Side-chain substitutions in a minibinder for a Mucilaginibacter RES domain protein

The starting design was a minibinder of 69 residues, modelled against a RES domain-containing protein from Mucilaginibacter. Its first and fourth helices lay against the target, along with a tail rich in phenylalanine.

Target sequence: MFVYRITLSVYADVLKASGRAARWNPNKTEMIYTASNRSLACLENVVHRGQLGLSQIFSIMTIEIDDKIKKEKVHLSELPKDWKEFDQMPFTQTLGEKWITANRTAVLEVPSSIIDEEVNYLINPNHADFKLIEIIKTDPFVFDQRIKL

Starting binder sequence: NRLERYERMFSKEDLEELFKEFADKLPPELKEKLLSGNYTEEDLAVFFDYLKKYYRGKHGGFFPFPFFQ

Modelled complex:
């Protein structure tokens, strides 16, 4: 299956985790974030980077996850109703950290914090199956000029 | 364990970026403590209370961190 990551072009040649904290990982936990589709990847960058951040040079990575790779899933029903709120970030970070530490699978499907019915795929770069996850291509990505805020 | 919660959520570098970004929205005394690095766990708790109030009014609790890659 294919997943997508929009990032700064200087980082787009390798699947690497920054180790910086985000919604599903505490600080110093390695995790790679992808979206199930290009539109979701775009929307996530718009809301996270703000107007100033969108002026940089970006690429979109098309990443293939081998269909043989075992995946785990977090269902919306497992989350508090307010799971997107700032105060709930430790809850989702702990859930992601537990998944990394258990090291059972290389891929975790999670609800998008932007569109609940859509999903992100989290990648554990330290799992043995990570070698079966590859960048298929990398293309320049330009945010539509009508995207504002 | 409030301190433990904040240390898990953010690197020191990320906290410093946040302090700079929100400096002009903070009381002068708190601003000085945060920017000088001379702050306590309670000072951090007060800072995050200001952030929560700001983002509740604007983005439904969404927090746009600049360190997202």
């Amino acid at each position: 299956m294919f997943v997508y990551r929009i990032t700064l072009s200087v980082y787009a040649d390798v699947l690497k985790a920054s180790g910086r904290a985000a919604r599903w990982n505490p600080n110093k936990t390695e995790m790679i974030y992808t979206a199930s589709n290009r539109s979701l990847a775009c929307l996530e960058n718009v809301v996270h980077r703000g107007q100033l951040g969108l002026s940089q040079i970006f690429s979109i990575m098309t990443i293939e996850i081998d269909d043989k790779i075992k995946k785990e899933k977090v269902h919306l029903s497992e989350l508090p109703k307010d799971w997107k709120e700032f105060d709930q970030m430790p809850f989702t970070q702990t859930l992601g950290e537990k998944w990394i530490t258990a090291n059972r699978t290389a891929v975790l499907e999670v609800p998008s914090s932007i569109i609940d019915e859509e999903v992100n795929y989290l990648i554990n770069p330290n799992h043995a199956d990570f070698k079966l996850i590859e960048i298929i291509k990398t293309d320049p990505f330009v945010f539509d000029q009508r995207i504002k805020l | 364990n409030r301190l433990e919660r904040y240390e898990r959520m953010f690197s020191k570098e990320d906290l410093e970026e946040l302090f700079k970004e929100f400096a002009d929205k903070l009381p002068p005394e708190l601003k000085e403590k945060l920017l000088s690095g001379n702050y306590t766990e309670e000072d951090l708790a007060v800072f995050f209370d200001y952030l929560k109030k700001y983002y509740r009014g604007k983005h439904g609790g969404f927090f746009p961190f600049p360190f997202f890659q």

The binder's Met9, Phe10, Phe48 and Phe63 gathered around the target's Phe86, while Met9 and Phe65 covered the nearby Met89. Salt bridges joined binder Arg8 to target Glu97, binder Asp14 to target Arg20, and binder Lys52 to target Asp87. The tail also reached the target's Ser18, Arg20, Val47 and His48.

All structures and binding outcomes here were computed, and none was measured. Each trial made one or more substitutions in the running best, initially the starting design, and was compared with it.

Trial 1 made the substitution R56K, which was predicted to boost binding greatly. In the loop after the binder's fourth helix, Arg56 had made no lasting contact, and Lys56 only grazed the target's Glu85. The larger change was a shift of the whole binder. Its Leu51 and Tyr55 came to rest on target Phe86, and its Phe10 reached target Met89, while the tail gave up contacts with target Val47, Phe86 and Met89. The benefit probably came from this new seating, although the contacts did not show why lysine encouraged it. The variant became the running best.

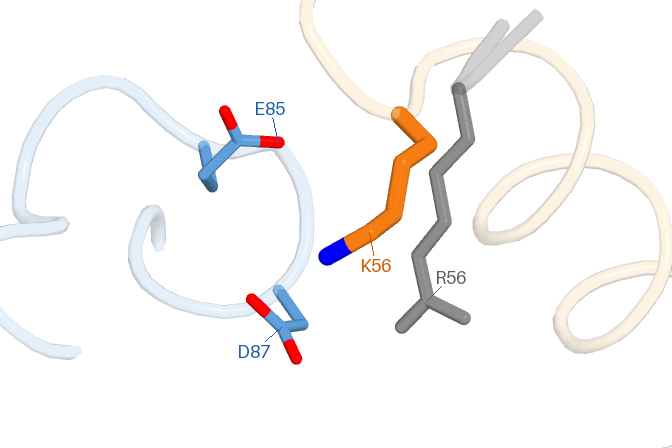
R56K near the target's Glu85 and Asp87, with the old side chain in gray, the new one in orange and target residues in blue. Dashes in these pictures mark polar contacts in a single prediction; the discussion ignores those that don't recur across predictions.

Trial 2 combined R5K, F67Y and F68Y, and together they were predicted to boost binding. Neither arginine nor lysine at binder position 5 held a steady contact. In the tail, Phe67 had lain against the target's Asn45 and His48, whereas Tyr67 kept Asn45 and added a backbone hydrogen bond with target Thr7. Position 68 moved from target Leu8 to Arg20. Tyrosine keeps the aromatic ring and adds a hydroxyl, which may suit these polar surroundings, but no single substitution could be credited. All three joined R56K in the running best.

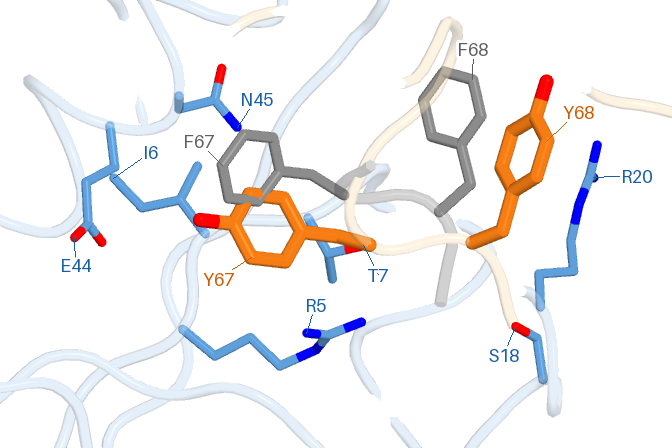
F67Y and F68Y, with target residues including Thr7, Arg20 and Asn45.

Trial 3 introduced D14S, and the prediction was for greatly diminished binding. Asp14, in the binder's second helix, had formed a salt bridge with the target's Arg20, and the short, uncharged serine made no stable contact. Binder Glu17 took up the pairing with Arg20, but binder Glu7, Met9 and Phe10 lost contacts with target Asn27, Gln93 and Phe86, respectively. A salt bridge from another position apparently could not stand in for the original, and Asp14 was kept.

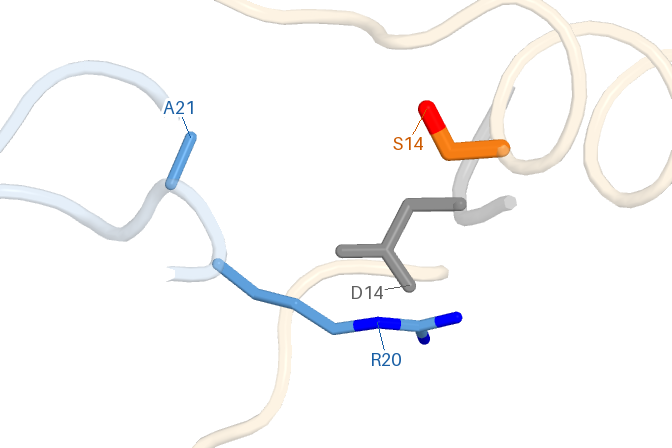
D14S beside the target's Arg20 and Ala21.

In trial 4, S11K was predicted to diminish binding sharply. Ser11, in the loop after the binder's first helix, had nestled against the target's Arg20. The lysine variant could not be placed reliably on the target, so its contacts were unknown. A long, positive side chain next to an arginine could plausibly cause both crowding and repulsion. The running best retained serine.

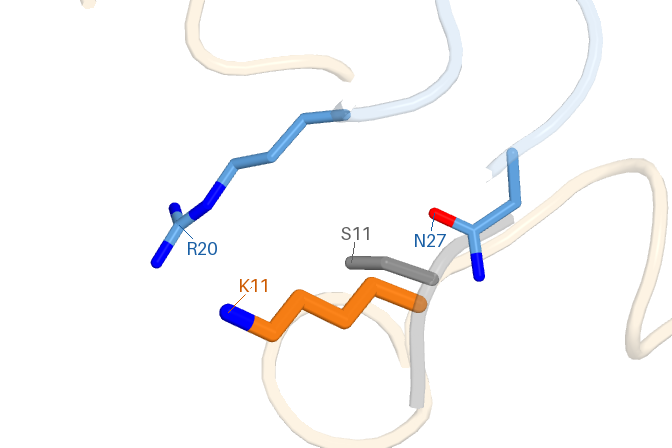
S11K with the target's Arg20 and Asn27.

Trial 5 made F10L, S11K and E13N, a set also predicted to diminish binding greatly. The binder's Phe10 had covered target Phe86 and Met89, while Ser11 had rested on target Arg20 and Glu13 had brushed it. Again no trustworthy arrangement of the complex emerged. Since S11K had done the same alone, the trial said little about the other two substitutions, and none was kept.

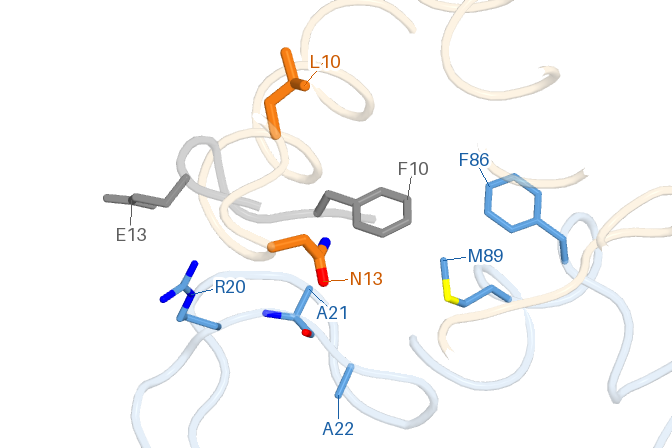
E13N and F10L near the target's Arg20, Phe86 and Met89, with the variant laid onto the earlier design's pose.

Trial 6 tested R8K, which was expected to diminish binding by a wide margin. Arg8, in the binder's first helix, had packed against target Pro26, formed a salt bridge with Glu97 and shared a backbone hydrogen bond with Asn27. Lys8 preserved only the backbone bond, and the neighbouring binder residues Glu7 and Met9 lost their hydrogen bonds. The charge was unchanged, so this site probably depended on arginine's longer reach and broad, flat guanidinium group. Arg8 stayed.

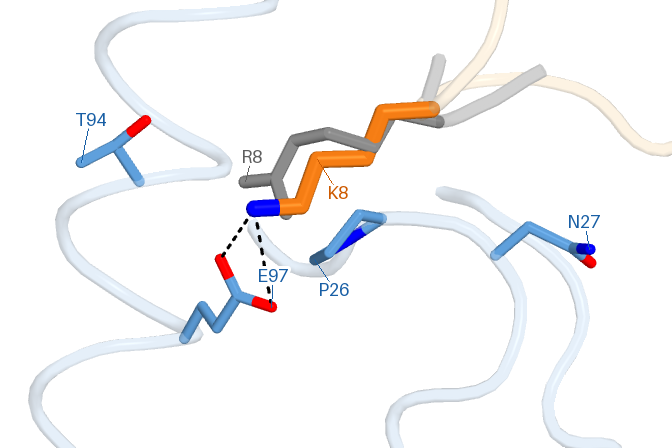
R8K among the target's Pro26, Asn27, Thr94 and Glu97.

Trial 7 brought together K52R, F65L and Q69F, with a large predicted drop in binding. In the binder's fourth helix, Arg52 still lay against target Asp87 but lacked the salt bridge that lysine had made. Leu65 lost the faint contact of Phe65 with target Leu52. At the binder's end, Gln69 had skimmed target Tyr11 and the loop from Lys16 to Ser18, whereas Phe69 skimmed Ile6. The missing salt bridge was a plausible cause, though it was not isolated, and the set was discarded.

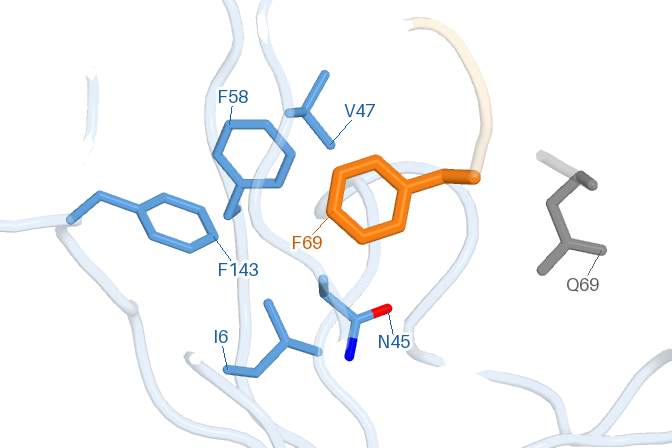
Q69F with target residues including Ile6, Asn45 and Val47, the old binder laid onto the new pose.

Trial 8 made E21H, and binding was predicted to be greatly diminished. Neither glutamate nor histidine at this position in the binder's second helix touched the target steadily. Elsewhere, binder Glu7 lost its hydrogen bond with target Asn27, and binder Ser11 left target Arg20 as Glu17 paired with it. An indirect effect on the helix or its charge was possible, but the contacts did not explain so large a loss. Glu21 remained in place.

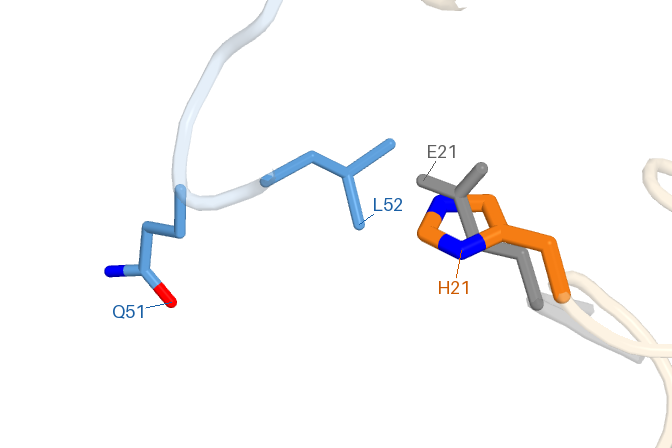
E21H shown with the target's Gln51 and Leu52.

The substitution in trial 9, K52E, was predicted to diminish binding heavily. The binder's Lys52 had both packed and paired with target Asp87, but Glu52 left that residue and leaned on Phe86. Hydrogen bonds from the binder's first helix to target Asn27 and Gln93 also disappeared. A carboxylate would be expected to avoid Asp87, and since the arginine of trial 7 had also missed the salt bridge, lysine seemed to offer both a suitable charge and a suitable shape. It was retained.

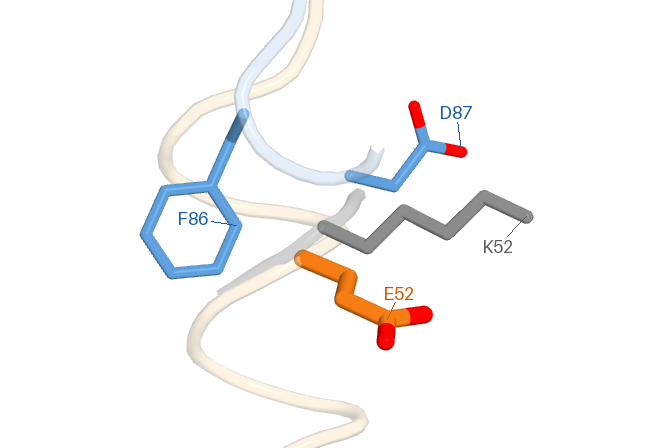
K52E next to the target's Phe86 and Asp87.

In trial 10, Y68K was predicted to leave binding about the same. The binder's Tyr68 had rested on target Arg20, and Lys68 settled against target Tyr11 instead. Near the end of the tail, a long side chain could apparently find another partner, so the ring's contact with Arg20 seemed dispensable. With nothing gained, the running best kept tyrosine.

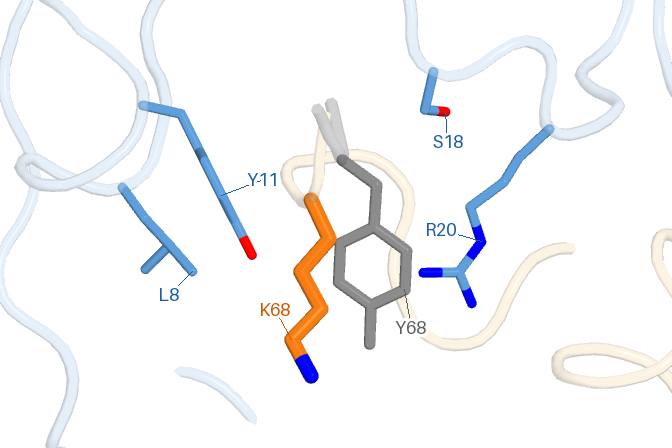
Y68K with the target's Leu8, Tyr11, Ser18 and Arg20.

Trial 11 tried F65L alone, with essentially no change in predicted binding. The binder's Phe65 had only brushed target Leu52, and Leu65 made a similarly light contact with target His48. A smaller hydrophobic side chain seemed sufficient at so loosely engaged a position. The result also suggested that the loss in trial 7 involved K52R or Q69F. Phe65 was left as it was.

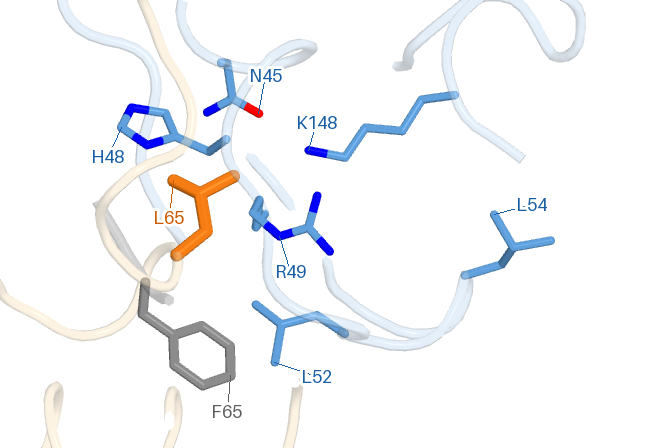
F65L near target residues including His48, Arg49 and Leu52.

Trial 12 combined E13A, D14R and G61L, which were predicted to diminish binding greatly. Ala13 lost the glutamate's light contact with target Arg20, and Arg14 put a positive charge where the salt bridge to that residue had been. In the tail, Gly61 had made a backbone hydrogen bond with target His48, whereas Leu61 lay against target Lys84. The binder shifted, drawing its Leu51 off target Phe86 and its Lys52 off Asp87. Either the charge reversal or the bulk replacing a flexible glycine could have contributed, and nothing was carried forward.

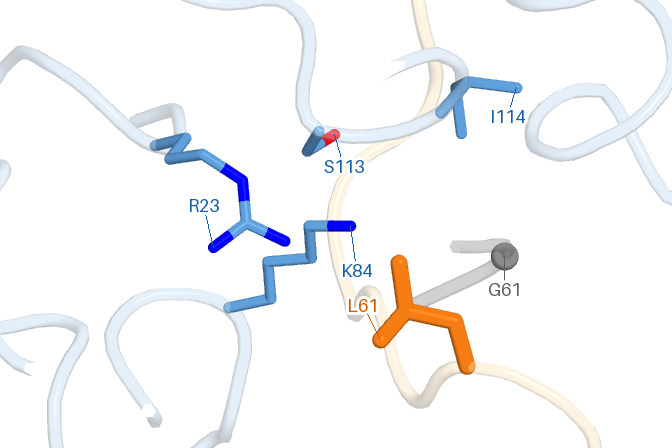
G61L with the target's Arg23, Lys84, Ser113 and Ile114, the old binder laid onto the new pose.

For trial 13 the substitutions were E13K, F62I and Y67R, and they were predicted to diminish binding. Lys13 placed a positive charge close to the target's Arg20. Phe62 had spanned target Phe86 and Met89, but the smaller Ile62 reached only Phe86. Arg67 traded the tyrosine's contacts with target Thr7 and Asn45 for packing on Leu52. Repulsion, thinner hydrophobic cover and a displaced tail were all possible causes that this trial could not separate. The running best was unchanged.

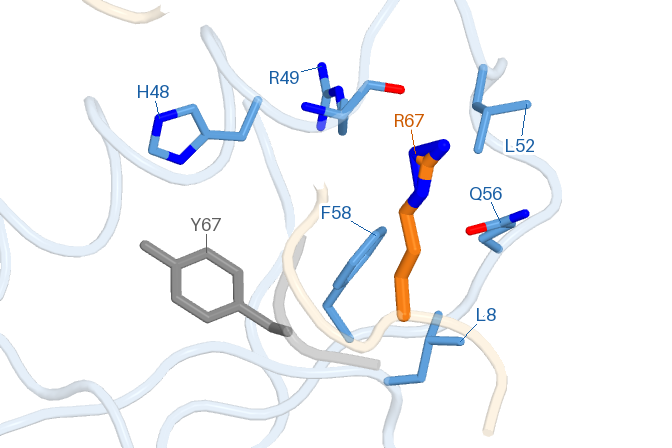
Y67R with target residues including His48, Arg49 and Leu52, the old binder laid onto the new pose.

Trial 14 made D14E, for which a large fall in binding was predicted. Glu14 still formed the salt bridge with target Arg20, yet binder Glu7 lost target Asn27, Phe10 lost Met89, and Ser11 lost Arg20. Glutamate is one methylene longer than aspartate, and accommodating it may have nudged this stretch of the binder out of place. Taken with the serine and arginine variants, this suggested that position 14 needed both a negative charge and a short reach. Aspartate stayed.

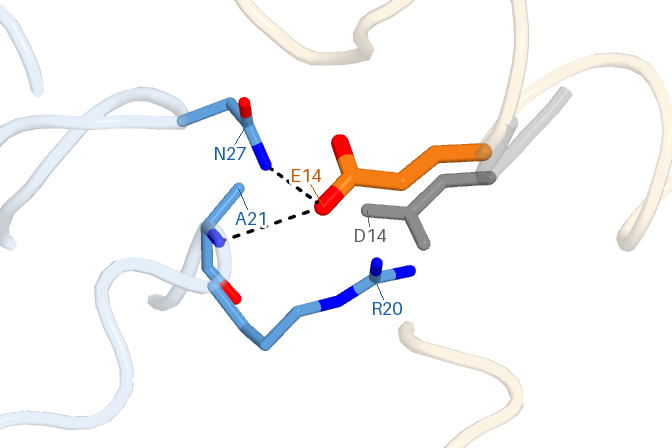
D14E near the target's Arg20, Ala21 and Asn27, with the old binder laid onto the new pose.

In trial 15, L51I was predicted to diminish binding. Both side chains packed against the target's Phe86 from the binder's fourth helix, so the contacts gave no clear explanation. Isoleucine branches closer to the backbone and is somewhat less favorable in a helix, which may have made for a poorer fit. Leu51 was kept.

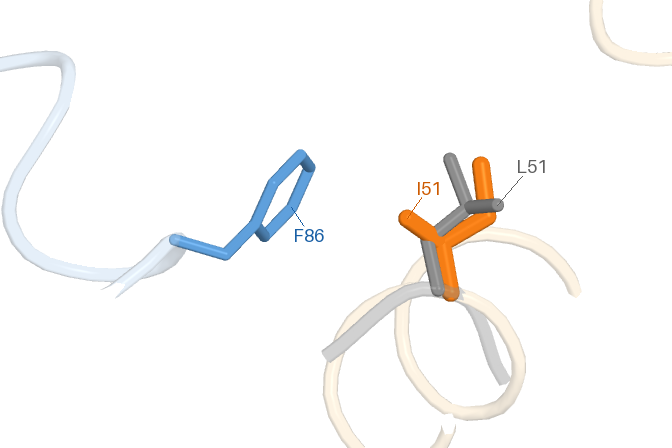
L51I against the target's Phe86.

Trial 16 joined D14N, E21L and H59F, and the computed result was greatly diminished binding. The neutral Asn14 merely grazed target Arg20 and Ala21, and position 21 remained out of contact. In the binder's tail, His59 had made backbone hydrogen bonds with target Arg23 and Ser113, packed on Lys84 and Glu85, and hydrogen bonded to Glu85. Phe59 held none of these, and binder Tyr55 and Phe62 came away from target Phe86. Changes at positions 14 and 21 had already been costly alone, so the share due to H59F was unclear. The set was dropped.

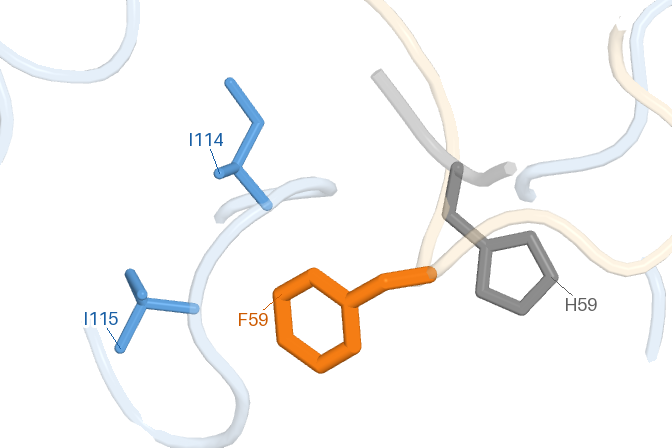
H59F with the target's Ile114 and Ile115, the old binder laid onto the new pose.

Trial 17 altered the tail with F63M, Y67E and Q69I, which were predicted to diminish binding steeply. Phe63 had covered target Ala21, Ala22 and Met89, while Met63 moved to Phe86 and made a backbone hydrogen bond with His48. Glu67 left target Thr7 and Asn45 for a salt bridge with the target's Arg5 and contacts with Arg23 and Tyr33. Ile69, unlike the loosely held glutamine, packed on target Val47 and Ile114 and made backbone hydrogen bonds with Arg23 and Ser113. Meanwhile, binder His59 lost Ser113 and binder Tyr55 lost Phe86. The rearranged tail seemed to have gained its partners at the expense of more useful ones, and it was not adopted.

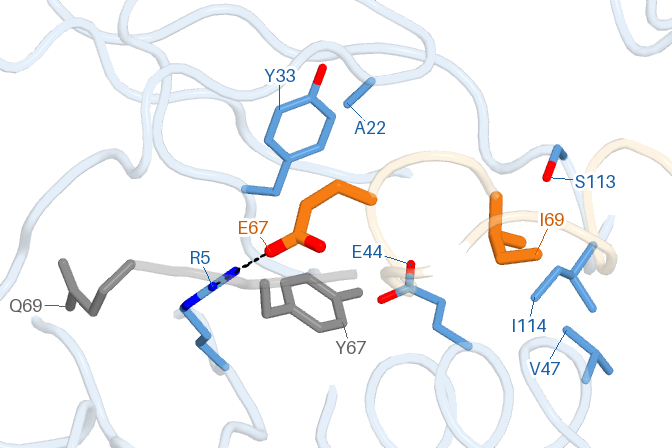
Y67E and Q69I among target residues including Arg5, Tyr33, Val47 and Ile114, with the old binder laid onto the new pose.

Trial 18 made Y55L, F62A and Y68F, together predicted to diminish binding greatly. Leu55 lost the tyrosine's hold on target Phe86, and Ala62 only brushed target Lys84 where phenylalanine had covered Phe86 and Met89. Phe68 kept target Arg20 and added Tyr11. The binder shifted, and its Leu51 also left Phe86. Since position 68 had tolerated lysine, removal of the rings at 55 and 62 was the likelier cause, though neither was tested alone. None of these substitutions was retained.

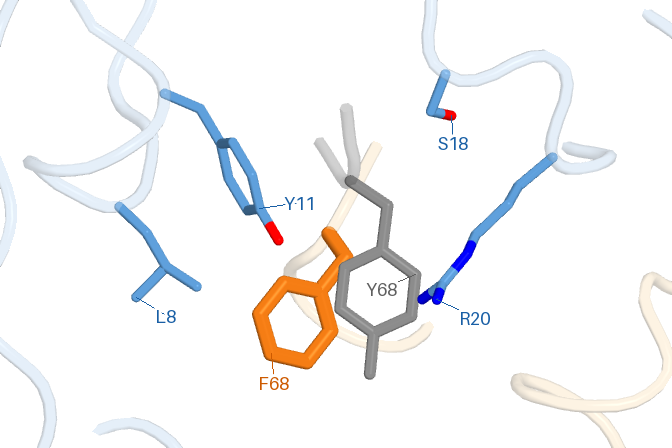
Y68F with the target's Leu8, Tyr11, Ser18 and Arg20.

In trial 19, H59D was predicted to diminish binding. The binder's Asp59 packed against target Lys84 and formed a salt bridge with it, but lacked the histidine's hydrogen bonds with target Arg23, Glu85 and Ser113. The new charge pair apparently did not make up for that network. As phenylalanine had also failed to hold it, histidine's combination of a ring and polar atoms seemed to suit the site, and His59 stayed.

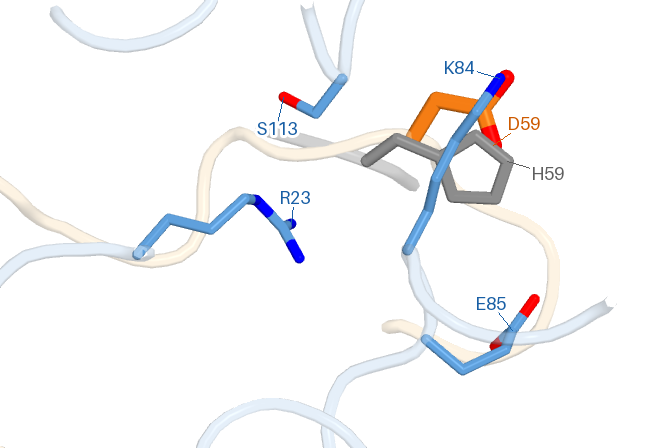
H59D among the target's Arg23, Lys84, Glu85 and Ser113.

The best design overall was the one from trial 2, carrying R5K, R56K, F67Y and F68Y. It was predicted to bind far better than the starting design, and its interface was modelled with confidence.

Final binder sequence: NRLEKYERMFSKEDLEELFKEFADKLPPELKEKLLSGNYTEEDLAVFFDYLKKYYKGKHGGFFPFPYYQ

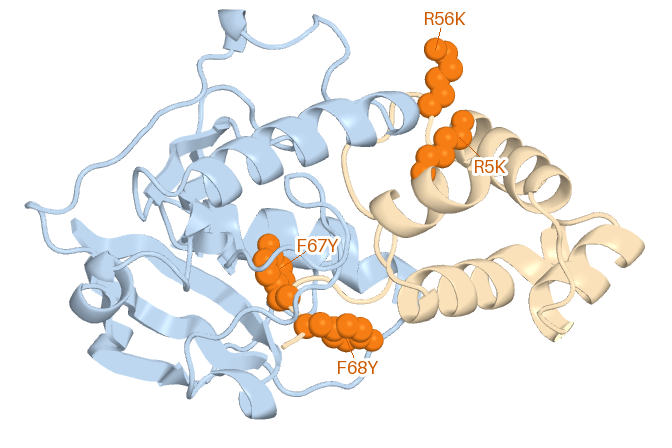
The whole final complex, with the target in pale blue, the binder in pale orange and the side chains that differ from the start as orange spheres.

The predictions favored a binder that enclosed the target's Phe86 and Met89 with hydrophobic and aromatic side chains, supplied here by Met9, Phe10, Phe48, Leu51, Tyr55, Phe62 and Phe63. Lysine at binder position 56 favored this seating while making little contact itself. Around that patch, the preferred partners were specific: binder Arg8 for target Pro26 and Glu97, the short Asp14 for target Arg20, Lys52 for target Asp87, and His59 for target Arg23, Glu85 and Ser113. Tyr67 by target Thr7 and Asn45 belonged to a favorable set of substitutions, while binder positions 65 and 68 showed some freedom.

The predictions argued against adding positive charge near target Arg20, particularly in place of the small Ser11, against an acidic residue facing target Asp87, and, less directly, against shrinking the rings around target Phe86. They also favored keeping binder Glu21 despite its lack of contact, and treating even conservative substitutions with caution wherever a side chain's length or branching set the fit.